The target was an antibiotic biosynthesis monooxygenase from Ktedonobacterales.

Target sequence: MIIVVFKHRPRAGVNLQEYDQFIKDLYLLGKQIPGFLSVSEYSAENGDRVAIEHFATMQALEQWRAFPEHIRMIQLGWERFYGSYTAQVCTTVSSVSWSVDSPVVKEEKG

Starting nanobody, numbered sequentially along the chain: DVQLQASGGGSVQAGGSLRLSCVASQNVENMILVGWYRQVPGSQRERVALILSLGTFYAGSVEGRFTISRDNAKNSIYLQMNNLKPEDSAVYYCRALYDGQYWGQGTQVTVSS

Every structure and outcome here was computed, and no affinity was measured.

## Step 1: Position 100

The Gly100→Trp variant was predicted to bind less tightly than the parent sequence. This CDR3 glycine had only grazed target Leu76 and Arg80. Tryptophan packed against Arg80, so the contacts did not explain the loss; giving up glycine's flexibility may have contributed.

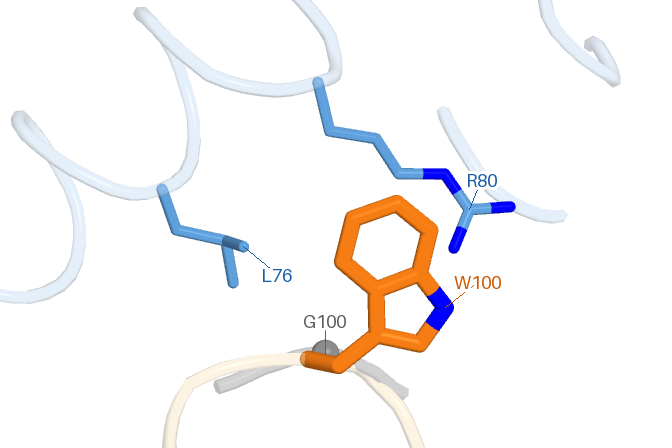
Gly100→Trp beside target Leu76 and Arg80, with the old side chain gray, the new one orange and target residues blue. The close-ups each come from a single predicted structure, whose polar contacts are dashed; a bond that most other predictions lack is treated as absent in the text.

## Step 2: Positions 52 and 98

When Leu52→Gln and Tyr98→Ser were modeled, the complex was greatly destabilized and had no reliable pose. CDR2's Leu52 had rested on target Leu28 and Gln32, whereas CDR3's Tyr98 only brushed target Arg72 and Leu76. Losing leucine's nonpolar contact was a plausible cause, though neither edit was isolated.

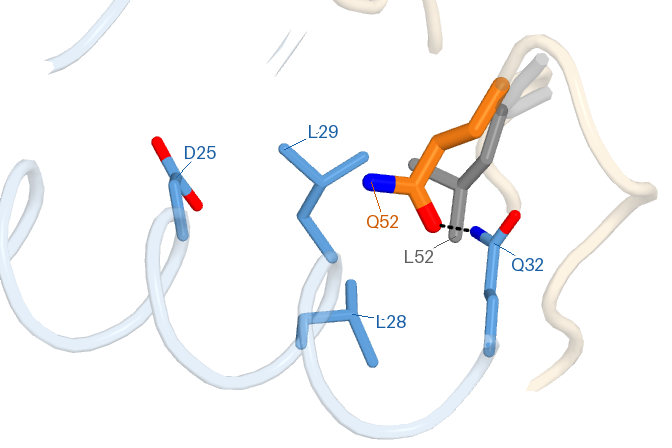
Leu52→Gln with target Asp25, Leu28, Leu29 and Gln32.

## Step 3: Position 54

With Leu54→Asp, engagement with the target likely faded. Aspartate kept the backbone hydrogen bond to target Gln32 but lost leucine's packing against Gln32 and Phe67, and binder Gly55 lost its own bond to Gln32. A short, charged side chain probably made a poor partner for the aromatic ring.

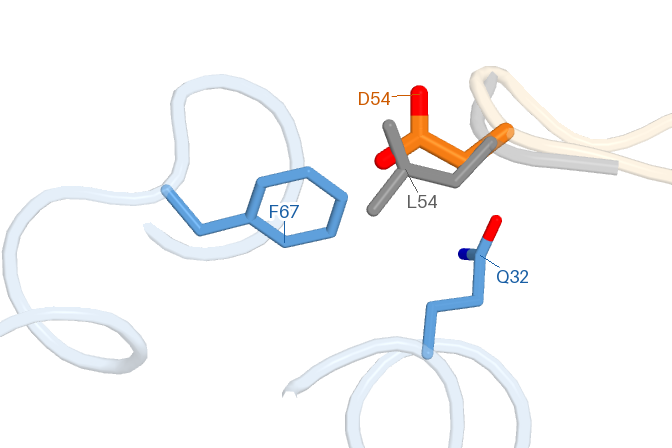
Leu54→Asp with target Gln32 and Phe67.

## Step 4: Positions 54 and 55

Leu54→Phe and Gly55→Tyr sharply lowered predicted affinity. Both original residues had made backbone hydrogen bonds to target Gln32, but the variant could not be placed confidently. Two aromatic rings may have crowded this part of CDR2.

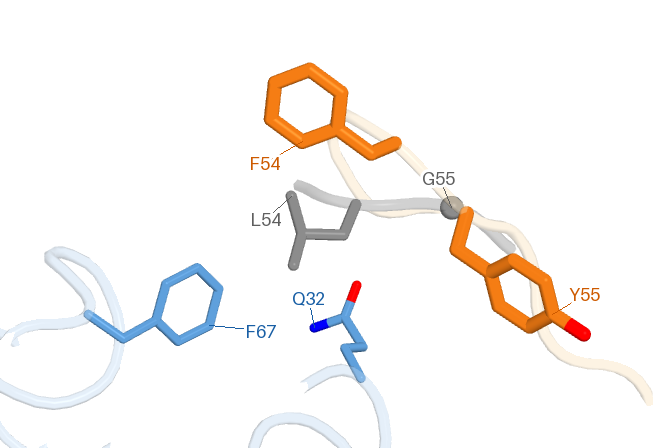
Leu54→Phe and Gly55→Tyr, overlaid on the parent's pose, with target Gln32 and Phe67.

## Step 5: Positions 53 and 100

The variant with Ser53→Gly and Gly100→Ala was expected to bind about as well as the parent sequence, which was retained. Glycine gave up serine's packing on target Glu69, while alanine reached target Arg80. Binder Leu52 traded packing on target Gln32 for a backbone hydrogen bond, and gains and losses apparently balanced.

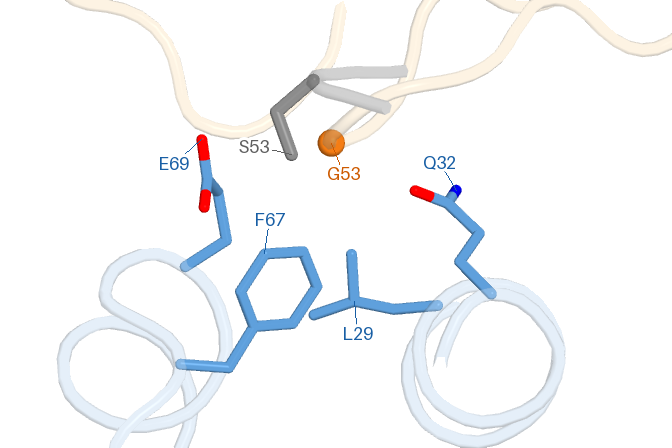
Ser53→Gly with target Leu29, Gln32, Phe67 and Glu69.

## Step 6: Position 55

Modeling Gly55→Asp left the complex severely destabilized, without a credible pose. Glycine's backbone had bonded to target Gln32. Aspartate may have disturbed that geometry or brought an unfavorable negative charge.

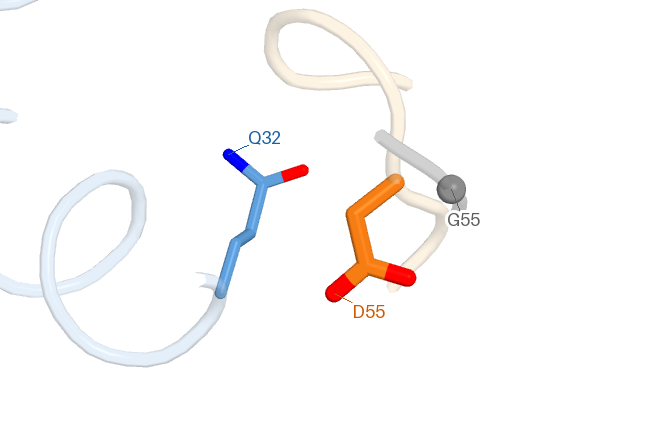
Gly55→Asp, overlaid on the parent's pose, with target Gln32.

## Step 7: Position 101

With Gln101→Asn, engagement likely intensified, and this variant became the parent sequence. Glutamine had hydrogen-bonded to the backbone of target Glu18 and packed on Phe81, while the shorter asparagine held no steady contact. Binder Leu97 gained packing on target Asp25, and binder Tyr37 lost packing on target Gln21. These changes did not readily explain the gain.

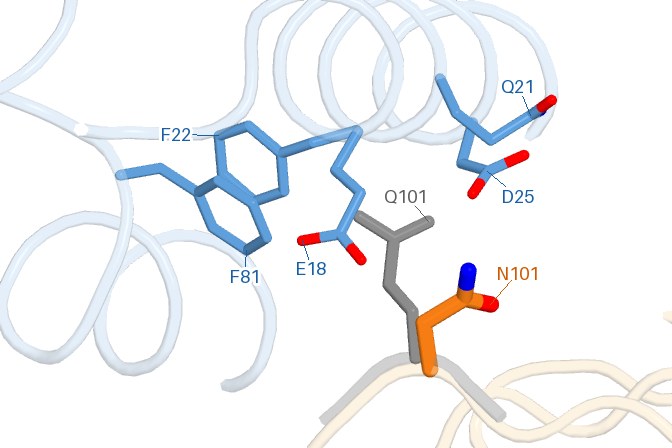
Gln101→Asn with target Glu18, Gln21, Phe22, Asp25 and Phe81.

## Step 8: Positions 33, 95 and 97

Leu33→Arg, Arg95→Asn and Leu97→Phe cut predicted affinity steeply, leaving no dependable pose. All three original residues had met target Asp25, Arg95 through a salt bridge, and Leu97 had also covered target Met73 and Leu76. Asparagine could not supply that charge pairing, although any of the edits could have been responsible.

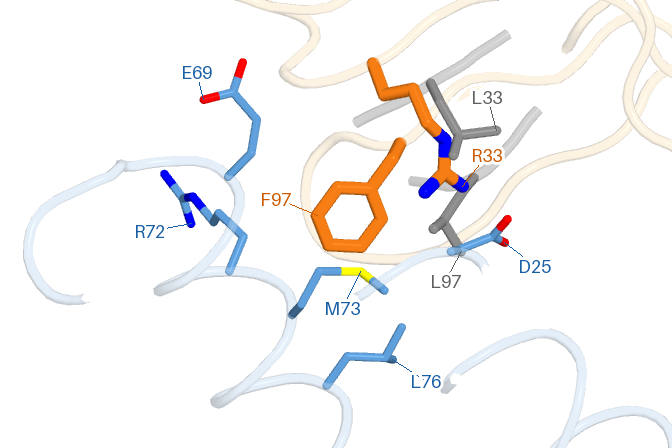
Leu97→Phe and Leu33→Arg with target Asp25, Glu69, Arg72, Met73 and Leu76.

## Step 9: Positions 33, 97 and 99

The variant with Leu33→Asn, Leu97→Ser and Asp99→Ile was predicted to bind far less tightly, and its placement was uncertain. Small polar groups replaced two leucines that had lain against the target's helices, plausibly removing useful nonpolar surface. Asp99 had bonded to target Arg80 through its backbone, and its share in the loss was unclear.

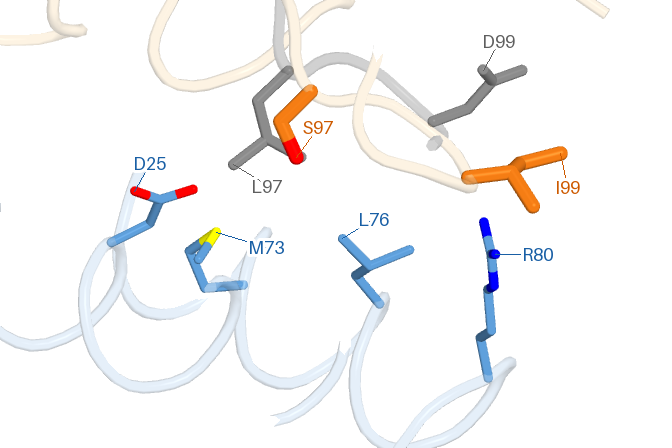
Leu97→Ser and Asp99→Ile with target Asp25, Met73, Leu76 and Arg80.

## Step 10: Positions 32, 54 and 57

When Ile32→Phe, Leu54→Ile and Phe57→Ile were modeled, the complex was strongly destabilized and no convincing pose emerged. CDR1's Ile32 had nestled among target Leu29, Glu69, Arg72 and Met73, while Leu54 met target Phe67 and Phe57 met target Leu28. All three positions stayed hydrophobic, suggesting that shape mattered too.

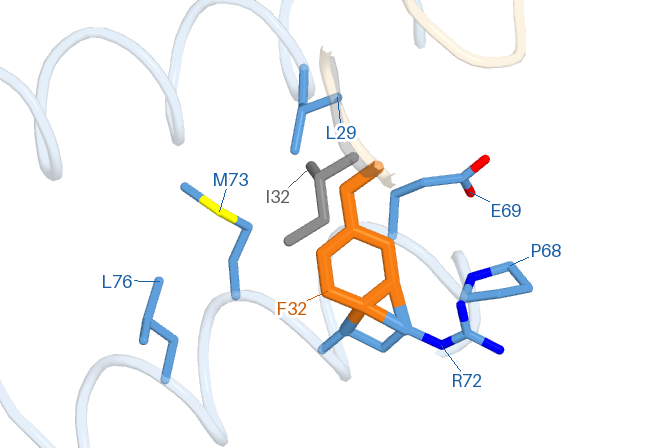
Ile32→Phe with target Leu29, Pro68, Glu69, Arg72, Met73 and Leu76.

## Step 11: Position 54

With Leu54→Val, engagement likely faded a great deal. Valine still packed against target Gln32 and Phe67, but the backbone bonds from binder positions 54 and 55 to Gln32 disappeared. Branching next to the backbone may have distorted the loop. Together with the aspartate result, this suggested that leucine offered both nonpolar reach and suitable geometry.

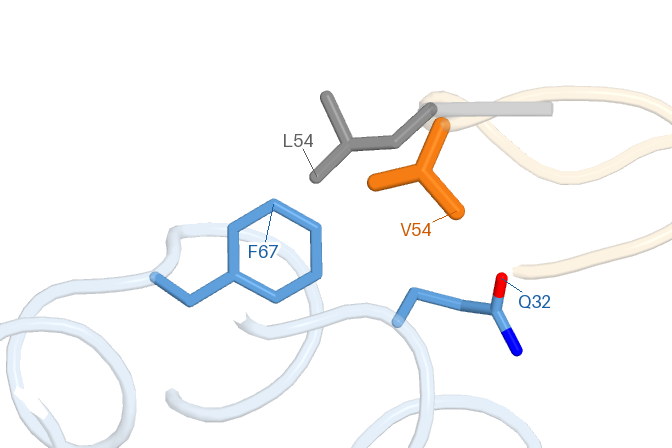
Leu54→Val with target Gln32 and Phe67.

## Step 12: Positions 53 and 57

Ser53→Gly and Phe57→Asn raised predicted affinity, and both were carried forward. Serine's contacts with target Glu69, by then including a hydrogen bond, and phenylalanine's packing on target Leu28 dwindled to glancing touches. Binder Leu52 gained packing on target Leu29 and a backbone bond to Gln32. Smaller residues may have let CDR2 settle differently, but neither edit could take sole credit.

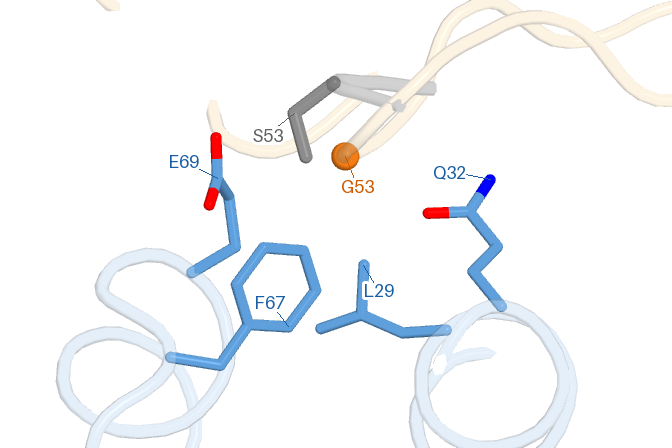
Ser53→Gly with target Leu29, Gln32, Phe67 and Glu69.

## Step 13: Positions 53 and 57

The variant with Gly53→Tyr and Asn57→Ser was expected to bind much less tightly. Tyrosine added packing on target Phe67 and Glu69, and serine, like asparagine, only skimmed target Leu28. Despite gains elsewhere, binder Leu52 lost its backbone bond to target Gln32, perhaps because the ring shifted the loop.

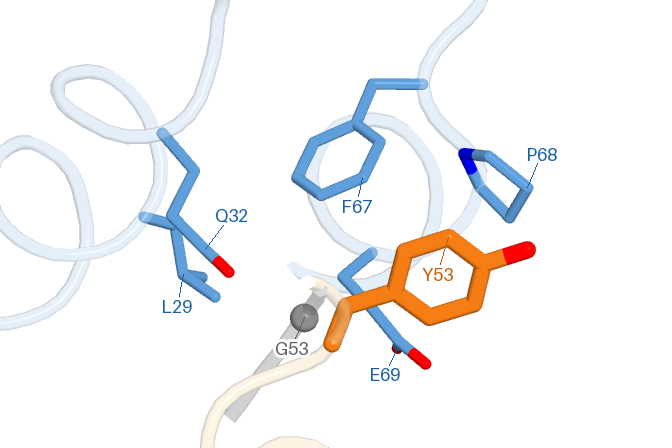
Gly53→Tyr with target Leu29, Gln32, Phe67, Pro68 and Glu69.

## Step 14: Positions 30 and 52

Modeling Asn30→Asp and Leu52→Ile left the complex about as stable, so the parent sequence stayed. Position 30 in CDR1 kept its backbone bond to target Arg72. Isoleucine lost target Leu28 but retained Leu29 and the backbone bond to Gln32, apparently enough for a similar fit.

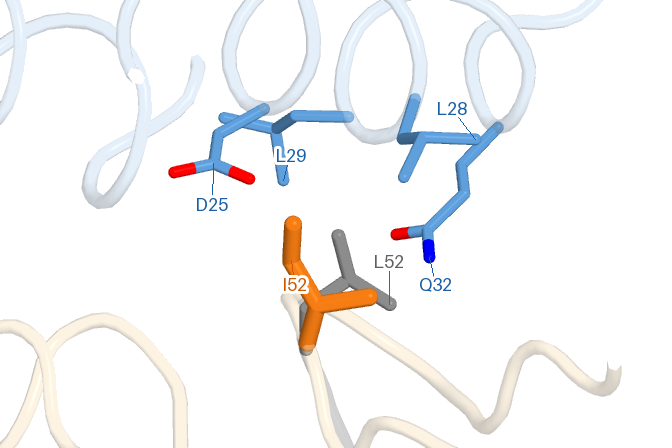
Leu52→Ile with target Asp25, Leu28, Leu29 and Gln32.

## Step 15: Positions 54 and 99

With Leu54→Ser and Asp99→Trp, engagement likely weakened greatly. The backbone bonds to target Gln32 and Arg80 both survived, but serine lost leucine's packing on Gln32 and Phe67, and tryptophan added none. This echoed step 3, though a cost from tryptophan could not be excluded.

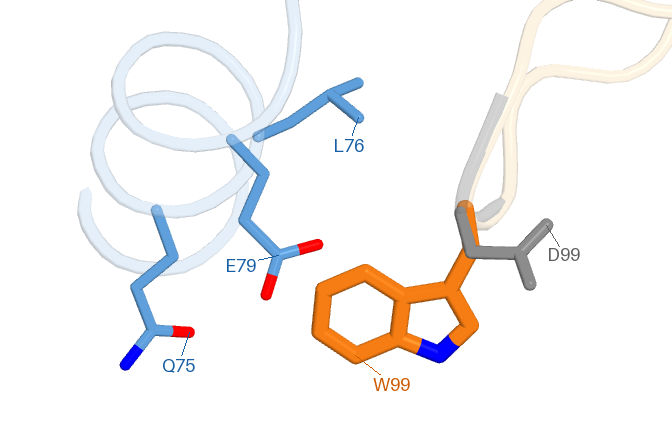
Asp99→Trp with target Gln75, Leu76 and Glu79.

## Step 16: Positions 52, 97 and 98

Leu52→Phe, Leu97→Thr and Tyr98→Phe lowered predicted affinity substantially. Phe52 reached target Asp25 and Met73 but left Leu28, threonine retained little of leucine's contact with target Leu76, and position 98 remained marginal. Either excess bulk at 52 or lost nonpolar coverage at 97 could have accounted for the drop.

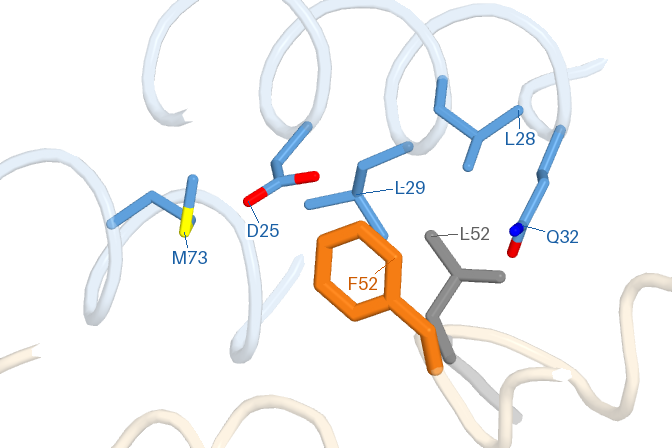
Leu52→Phe with target Asp25, Leu28, Leu29, Gln32 and Met73.

## Step 17: Positions 33, 34 and 55

The variant with Leu33→Ala, Val34→Ile and Gly55→Lys was predicted to bind more tightly and became the parent sequence. Alanine gave up contact with target Asp25, position 34 still made no lasting contact, and lysine packed along target Gln32, which glycine had only brushed. Binder Leu52 now reached Asp25, while binder Arg47 and Asn57 packed on target Leu28. The edits may have seated this face more closely, but their contributions were inseparable.

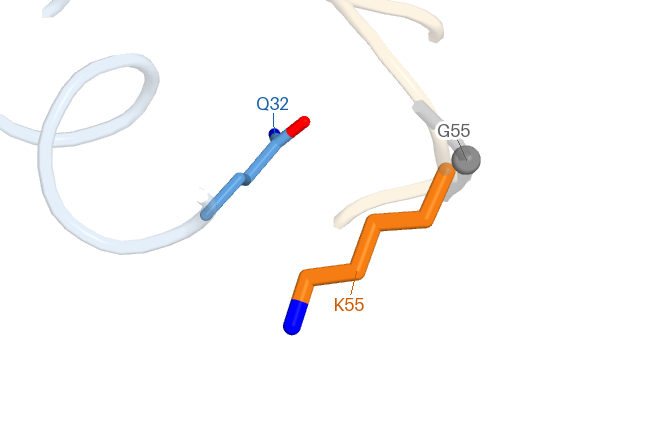
Gly55→Lys with target Gln32.

## Step 18: Positions 32, 55 and 97

When Ile32→Trp, Lys55→Ser and Leu97→Gln were modeled, the complex was heavily destabilized, with no trustworthy pose. The original residues had packed on target Arg72 and Met73, Gln32, and Leu76, respectively. Added bulk at 32, lost length at 55 and polarity at 97 were all possible causes.

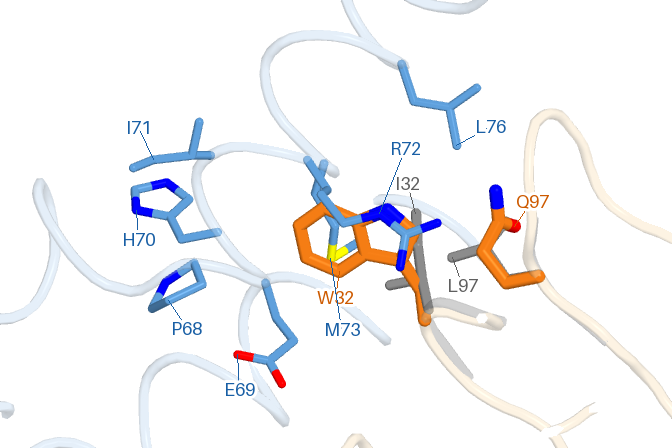
Ile32→Trp and Leu97→Gln, overlaid on the parent's pose, with target Pro68 through Met73 and Leu76.

## Step 19: Positions 32, 57 and 95

With Ile32→Val, Asn57→Val and Arg95→Met, engagement likely fell steeply, and the pose was unresolved. Valine offered less surface to target Arg72 and Met73 at position 32 and could not reproduce Asn57's hydrogen bond to target Gln32. Methionine removed the charge that paired with target Asp25. As in step 8, the salt bridge was implicated without being isolated.

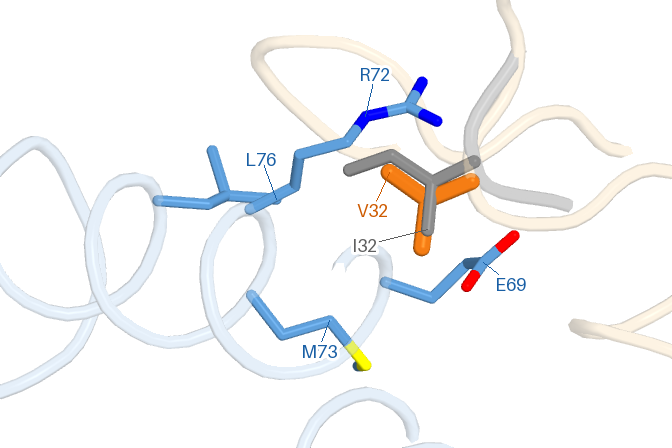
Ile32→Val with target Glu69, Arg72, Met73 and Leu76.

## What the predictions favored

The best design came from step 17. It carried Leu33→Ala, Val34→Ile, Ser53→Gly, Gly55→Lys, Phe57→Asn and Gln101→Asn, and was predicted to bind far better than the start, with a confidently modeled interface.

Final sequence: DVQLQASGGGSVQAGGSLRLSCVASQNVENMIAIGWYRQVPGSQRERVALILGLKTNYAGSVEGRFTISRDNAKNSIYLQMNNLKPEDSAVYYCRALYDGNYWGQGTQVTVSS

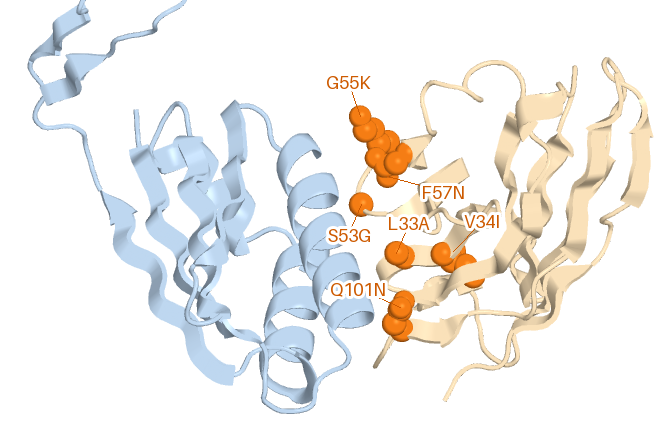
The final complex, with the target pale blue, the binder pale orange and side chains differing from the start as orange spheres.

On this mostly helical site, the predictions favored a CDR2 whose backbone at 52 and 54 could bond to target Gln32. The clearest preference was for Leu54 against target Phe67. Position 52 suited leucine or isoleucine near target Leu29, while Gly53, Lys55 and Asn57 worked in combination.

Elsewhere, the favored designs kept Ile32 against target Arg72 and Met73, Leu97 against target Leu76, and positively charged Arg95 paired with target Asp25, although these were only changed alongside other positions. Framework Tyr37 and Arg47, never edited, met target Gln21 and Leu28, and the binder backbone at 30 and 99 bonded to target Arg72 and Arg80.

The predictions argued against aspartate at 54 or 55, valine at 54 and tryptophan at 100. Less directly, they disfavored polar replacements at 52 or 97 and removal of the charge at 95. Every variant that introduced an aromatic ring fared worse, even when it added contacts, so the predictions favored modest, well-fitting side chains over added bulk.